Scientist: Which surface of chicken S100-A11 does this nanobody cover?

The target sequence is: MSKVSPTETERCIESLLAVFQRYAGREGDNLKLSKKEFRTFMNTELASFTKNQKDPAVVDRMMKRLDINSDGQLDFQEFLNLIGGIAVACHDALLVQPPHP

The starting nanobody is: DVQLVESGGGLVQPGGSLRLSCAASGFTVEDNNMGWFRQAPGKEREFIGAIFRPFGFLYYADSEQGRFTISRDNSKNTLYLQMNSLRPEDTAVYYCAKLPTPRNSRGRRGYADYWGQGTLVTVSS

A model of the two together, with the target as the first chain:
Amino acid sequence: MSKVSPTETERCIESLLAVFQRYAGREGDNLKLSKKEFRTFMNTELASFTKNQKDPAVVDRMMKRLDINSDGQLDFQEFLNLIGGIAVACHDALLVQPPHP
Amino acid sequence: DVQLVESGGGLVQPGGSLRLSCAASGFTVEDNNMGWFRQAPGKEREFIGAIFRPFGFLYYADSEQGRFTISRDNSKNTLYLQMNSLRPEDTAVYYCAKLPTPRNSRGRRGYADYWGQGTLVTVSS
Repeated sequence: MSKVSPTETERCIESLLAVFQRYAGREGDNLKLSKKEFRTFMNTELASFTKNQKDPAVVDRMMKRLDINSDGQLDFQEFLNLIGGIAVACHDALLVQPPHP
Repeated sequence: DVQLVESGGGLVQPGGSLRLSCAASGFTVEDNNMGWFRQAPGKEREFIGAIFRPFGFLYYADSEQGRFTISRDNSKNTLYLQMNSLRPEDTAVYYCAKLPTPRNSRGRRGYADYWGQGTLVTVSS
């Protein structure tokens, strides 16, 4: 764990951990995101994505789907499941663009 | 057999609203990427928006300008397009589509695995 090499991918992993820790440390348990912390993350770090969902309950719906143990908080693995889902959607979205001149 | 059947098109006044439906059979809407497209007379087919697996994340083209909302009802295997604040330039045949994943598309953009027959929306005074 402490020996992550400095490849681009390894830096991306470190950045995801750093973002999680920045938001998870605001309300007590710094190993998990509360619902309030998760909402702040979604509206700050993923603001455009969140707005484009056009769903005022999107944060609540995502929280419920990701919070497998129903404790009202997200651990880092559940957070990564969200990030992975977004990345897959972004990748799939490349296919819906019409051909450009 | 995969089938997509759009309905809900019709004549509507500018500023009005219309809800399109797309009933799917032969596959599960929830497990697939689904999209809405339209084609105005004399124009190329235009992407409107899509809903993506696994989480049902939404993506909308800028051209709809926040006026359209995609949703689905998994119990009815049906995709919806709610269109508000309609304008004459929204006049088109609207198509529902089952979209490929990058695994089976080989990078072809604007491609769909299956299209519906379309439903006509006319926005006119």

Colleague: It covers a largely helical surface, with hydrophobic patches bordered by charged and polar residues. Every structure and outcome here is computed rather than measured. Numbering runs sequentially along each chain, without an antibody scheme, and each candidate is compared with the baseline, the best design so far.

Scientist: In the binder's CDR2, what about phenylalanine 52 to leucine? The ring rests on target Ala89, Asp92 and Ala93.

Colleague: It is predicted to be tolerated, and the baseline stays. Leucine keeps both alanine contacts but loses Asp92, suggesting that a smaller hydrophobic group suffices in this setting.

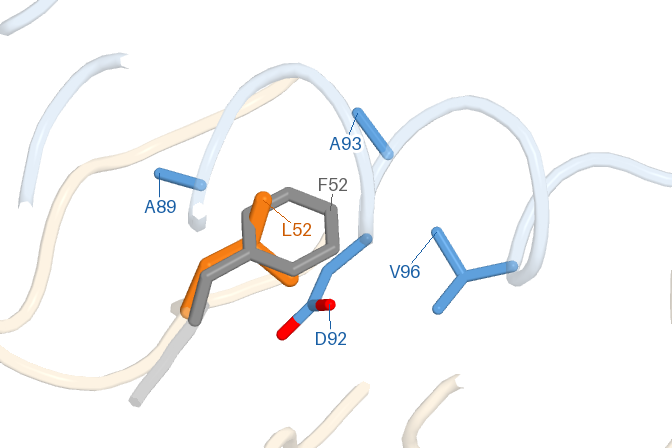
Phenylalanine 52 to leucine, with the old side chain gray, the new orange, and target Ala89, Asp92, Ala93 and Val96 blue. Each close-up shows one of several predicted models, with close polar atoms joined by dashes; the description keeps to bonds found in a majority of the models.

Scientist: And proline 54 to glutamine with leucine 58 to arginine? Proline's backbone hydrogen-bonds to target Arg65, while leucine meets target Gln53 through packing and a backbone hydrogen bond.

Colleague: The pair gives a predicted gain and becomes the baseline. Glutamine lies against target Gly85 and Val88. Arginine retains the Gln53 contacts and forms a salt bridge with target Asp55, despite the target's similarly charged Arg61 nearby. Extra packing or charge pairing could help, but neither mutation can be credited alone.

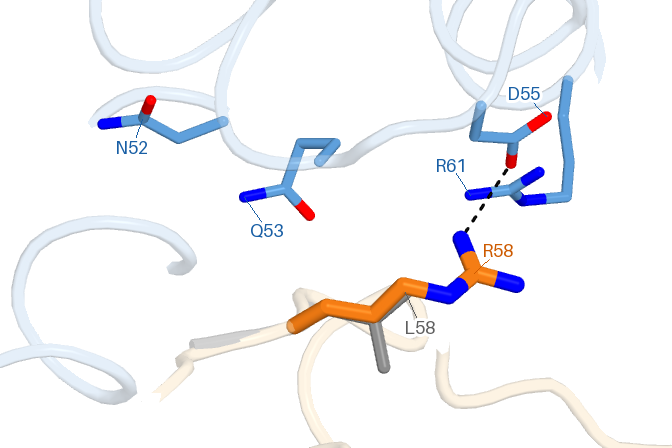
Leucine 58 to arginine, beside target Asn52, Gln53, Asp55 and Arg61.

Scientist: How does phenylalanine 52 to methionine fare, where the ring covers target Ala89, Asp92 and Ala93?

Colleague: The prediction is essentially unchanged, so phenylalanine stays. Methionine reaches the same residues, and its flexible hydrophobic chain probably substitutes for the ring.

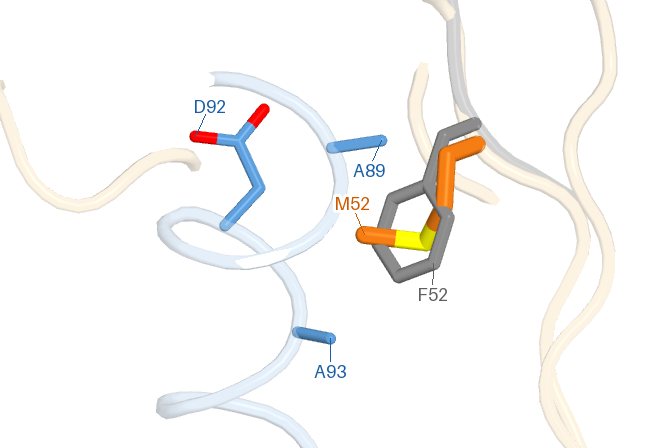
Phenylalanine 52 to methionine, beside target Ala89, Asp92 and Ala93.

Scientist: Suppose a candidate combines arginine 58 to leucine with arginine 109 to glycine in CDR3. The former contacts target Gln53 and Asp55, the latter Leu94 and Leu95.

Colleague: That is predicted to be tolerated, without replacing the baseline. Leucine holds Gln53 but loses the salt bridge, and glycine makes no lasting contact. Neither arginine seems essential, although new packing elsewhere may compensate.

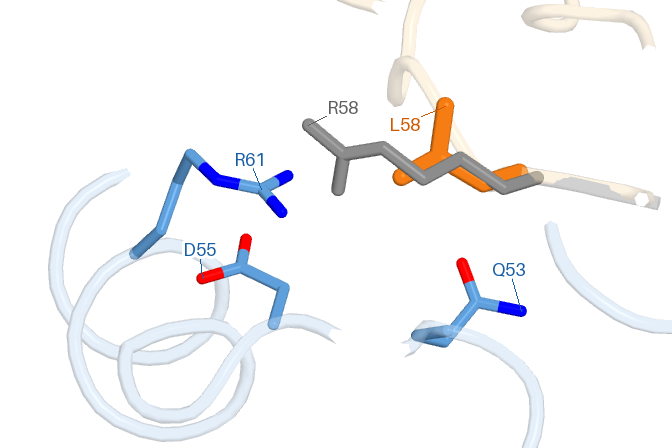
Arginine 58 to leucine, beside target Gln53, Asp55 and Arg61.

Scientist: What about phenylalanine 52 to glycine, at the same patch of target Ala89, Asp92 and Ala93?

Colleague: It brings a predicted loss and is dropped. Glycine has no stable target contact, and binder Tyr59 loses target Val96 and Gln97. Removing the side chain likely leaves the alanine patch uncovered.

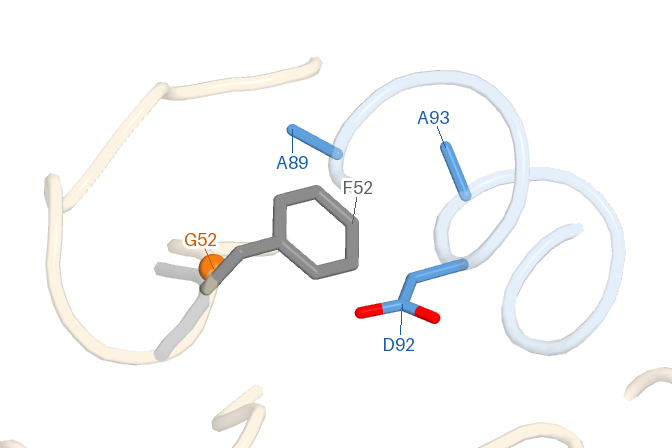
Phenylalanine 52 to glycine, beside target Ala89, Asp92 and Ala93.

Scientist: Binder Arg108 only grazes target Leu95. What follows from arginine 108 to leucine?

Colleague: The mutation is predicted to be damaging, so arginine remains. Leucine finds no steady partner, while binder Pro102 loses its packing with target Asp92, and binder Ser105 with target Leu95. The effect may be indirect, through the shape of CDR3.

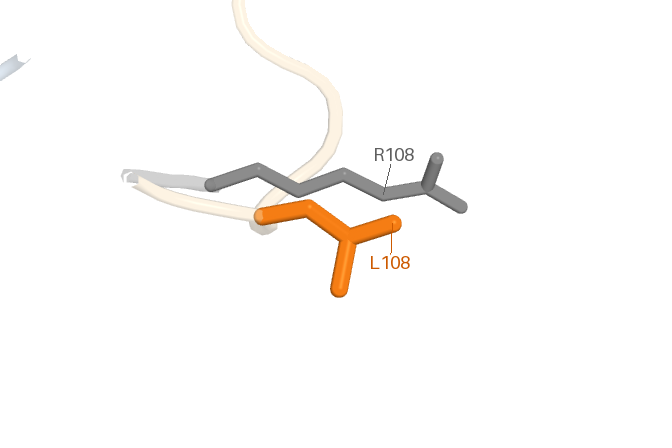
Arginine 108 to leucine, with no target residue near enough to draw.

Scientist: And arginine 58 to phenylalanine, where arginine touches target Gln53 and pairs with Asp55?

Colleague: A large predicted loss rules it out. The candidate cannot be placed confidently on the target, so contacts offer no explanation. Since leucine is tolerated in a paired mutation, the rigid, bulky ring is a likelier cause than the missing charge.

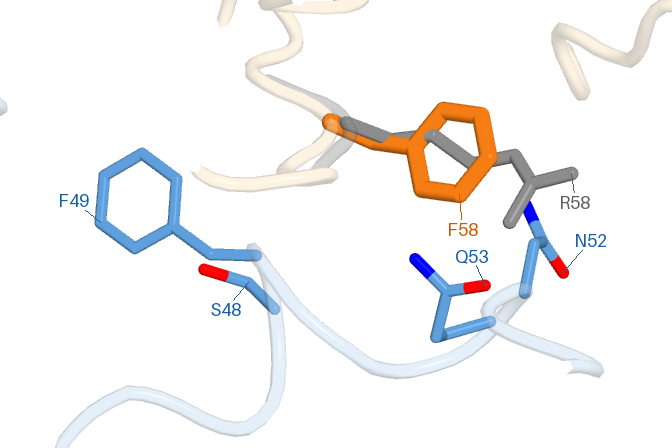
Arginine 58 to phenylalanine, with the old binder overlaid on the new pose near target Ser48, Phe49, Asn52 and Gln53.

Scientist: In CDR3, Pro102 sits against target His91, Asp92 and Leu95. What does proline 102 to asparagine do?

Colleague: It comes out about level in the predictions, and the baseline holds. Asparagine hydrogen-bonds to His91 and Asp92 but leaves Leu95, so new polar contacts may merely offset lost packing.

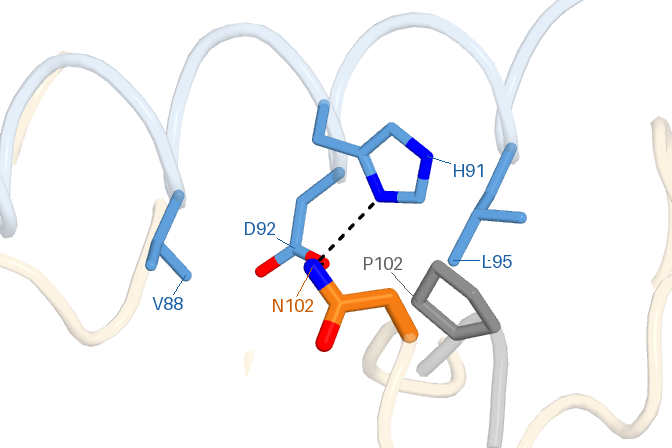
Proline 102 to asparagine, beside target Val88, His91, Asp92 and Leu95.

Scientist: What about the binder's arginine 53 to lysine? That arginine brushes target Val88 and Asp92.

Colleague: Lysine is predicted to be tolerated but is not adopted. It has no persistent target contact, and keeping the charge at a peripheral position plausibly changes little.

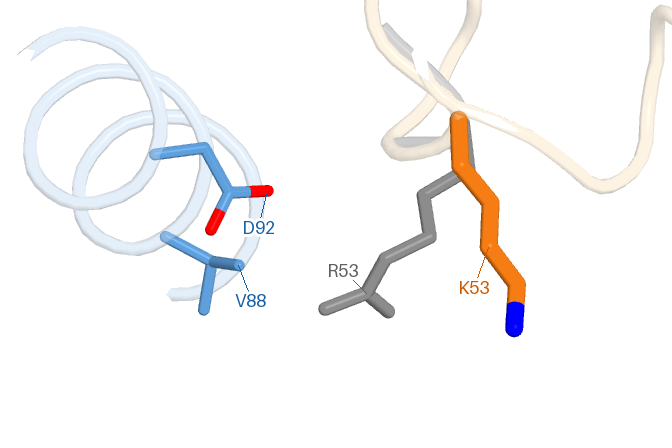
Arginine 53 to lysine, beside target Val88 and Asp92.

Scientist: And proline 102 to threonine, again where proline meets target His91, Asp92 and Leu95?

Colleague: This is predicted to be advantageous and joins the baseline. Threonine hydrogen-bonds to His91 and Asp92 while still touching Leu95, and binder Thr101 now rests against Asp92. Its compact, branched shape may fit this spot better than asparagine does.

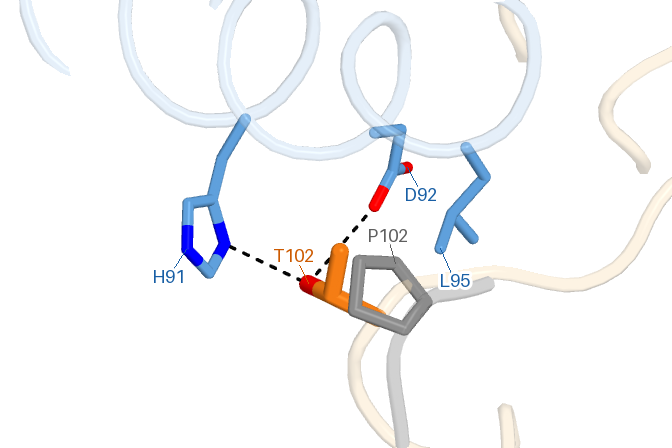
Proline 102 to threonine, beside target His91, Asp92 and Leu95.

Scientist: Consider arginine 58 to leucine with serine 105 to valine. The arginine now engages target Gln53, Lys54 and Asp55, and the serine touches target Leu95.

Colleague: There is no clear predicted change, and neither is kept. Leucine retains only Gln53, while valine stays on Leu95. A new salt bridge between binder Arg53 and target Asp92 may help balance the one lost.

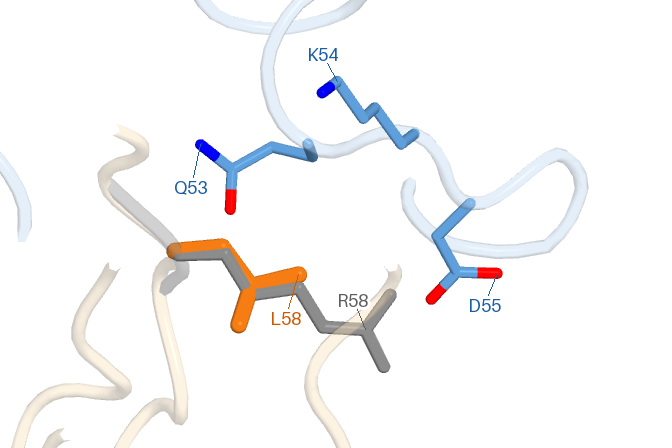
Arginine 58 to leucine, beside target Gln53, Lys54 and Asp55.

Scientist: In this baseline, binder Arg109 hydrogen-bonds to the backbone of target Gln97. How about arginine 109 to threonine?

Colleague: The swap is predicted to be tolerated, leaving the baseline alone. Threonine leans on target Leu95 instead, which suggests a permissive position.

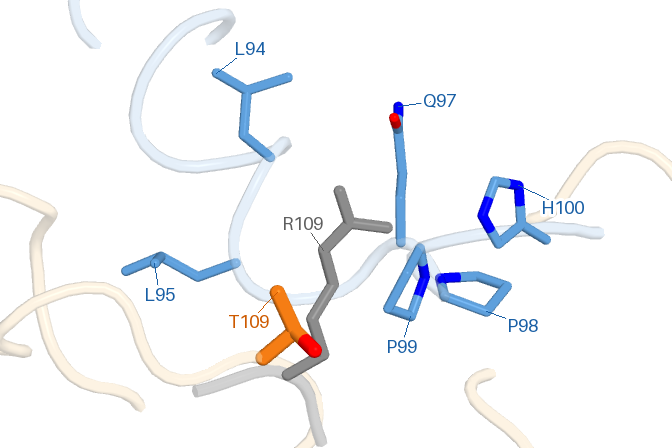
Arginine 109 to threonine, near target Leu94, Leu95 and Gln97 through His100.

Scientist: What of phenylalanine 57 to isoleucine? This CDR2 ring contacts target Phe49, Gln53, Met62, Gly85, Ile86 and Ala89.

Colleague: A slight predicted gain makes it the baseline. Isoleucine keeps the hydrophobic partners Phe49, Met62, Ile86 and Ala89, and binder Phe55 adds target Leu82. The smaller side chain may let the loop settle a little better.

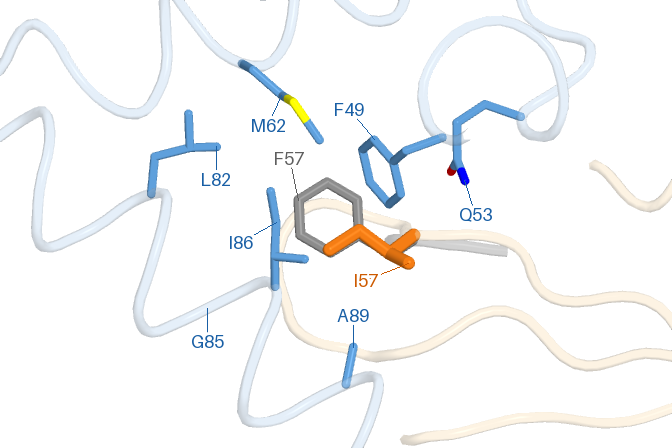
Phenylalanine 57 to isoleucine, among target Phe49, Met62, Leu82, Ile86 and Ala89.

Scientist: And threonine 102 to alanine? Threonine hydrogen-bonds to target His91 and Asp92 and touches Leu95.

Colleague: The predicted result is about the same, so threonine stays. Alanine keeps the His91 packing and a backbone hydrogen bond to Asp92. The side-chain hydrogen bonds therefore seem dispensable, and contacts alone do not explain threonine's advantage over proline.

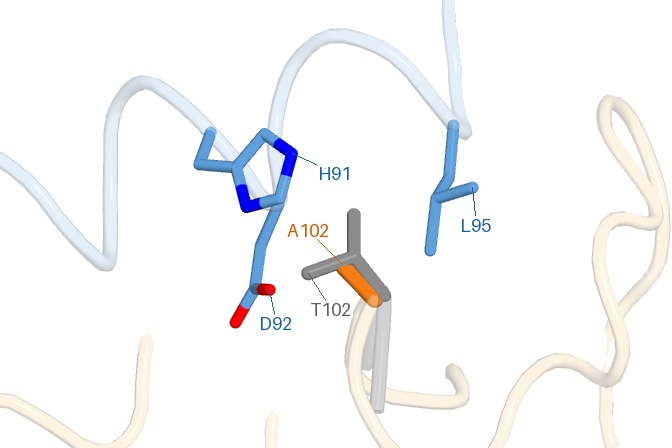
Threonine 102 to alanine, beside target His91, Asp92 and Leu95.

Scientist: What does phenylalanine 52 to leucine do on this baseline? The ring still covers target Ala89, Asp92 and Ala93.

Colleague: Here it is predicted to be strongly damaging and is discarded. Leucine reaches only Ala89, and binder Thr102 loses its hydrogen bond to target His91. The starting design tolerates this mutation, so the intervening changes may make the interface more dependent on the ring.

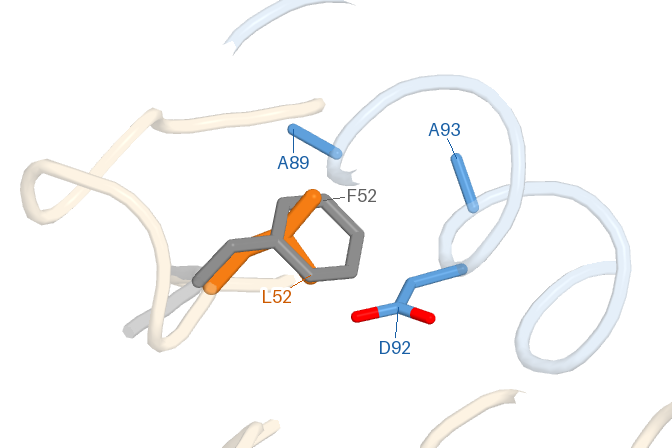
Phenylalanine 52 to leucine, beside target Ala89, Asp92 and Ala93.

Scientist: Which candidate is best overall?

Colleague: The one combining proline 54 to glutamine, phenylalanine 57 to isoleucine, leucine 58 to arginine and proline 102 to threonine. It shows a large predicted gain over the start, with moderate confidence in its modelled interface.

Its sequence is: DVQLVESGGGLVQPGGSLRLSCAASGFTVEDNNMGWFRQAPGKEREFIGAIFRQFGIRYYADSEQGRFTISRDNSKNTLYLQMNSLRPEDTAVYYCAKLPTTRNSRGRRGYADYWGQGTLVTVSS

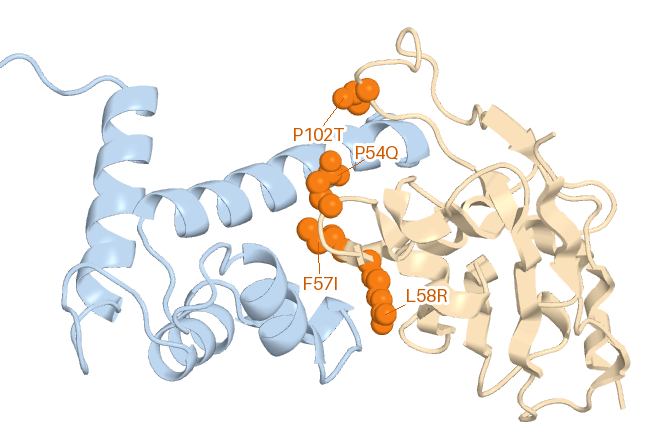
The final complex, with the target pale blue, the binder pale orange and the mutated side chains as orange spheres.

Scientist: So what does this target want from a binder?

Colleague: The predictions favor a hydrophobic CDR2 core: Phe52 over target Ala89 and Ala93, Phe55 against target Leu66 and Leu82, and isoleucine, narrowly, at 57 among target Phe49, Met62 and Ile86. Alongside it they favor binder Gln54 and Arg58 as a pair, reaching target Val88 and Asp55. In CDR3 they favor threonine or alanine at 102, beside target His91 and Asp92, while binder positions 105 and 109 appear more forgiving. They argue against glycine at binder position 52, phenylalanine at 58 and leucine at 108, and against assuming that leucine at 52 stays harmless once its neighbors change.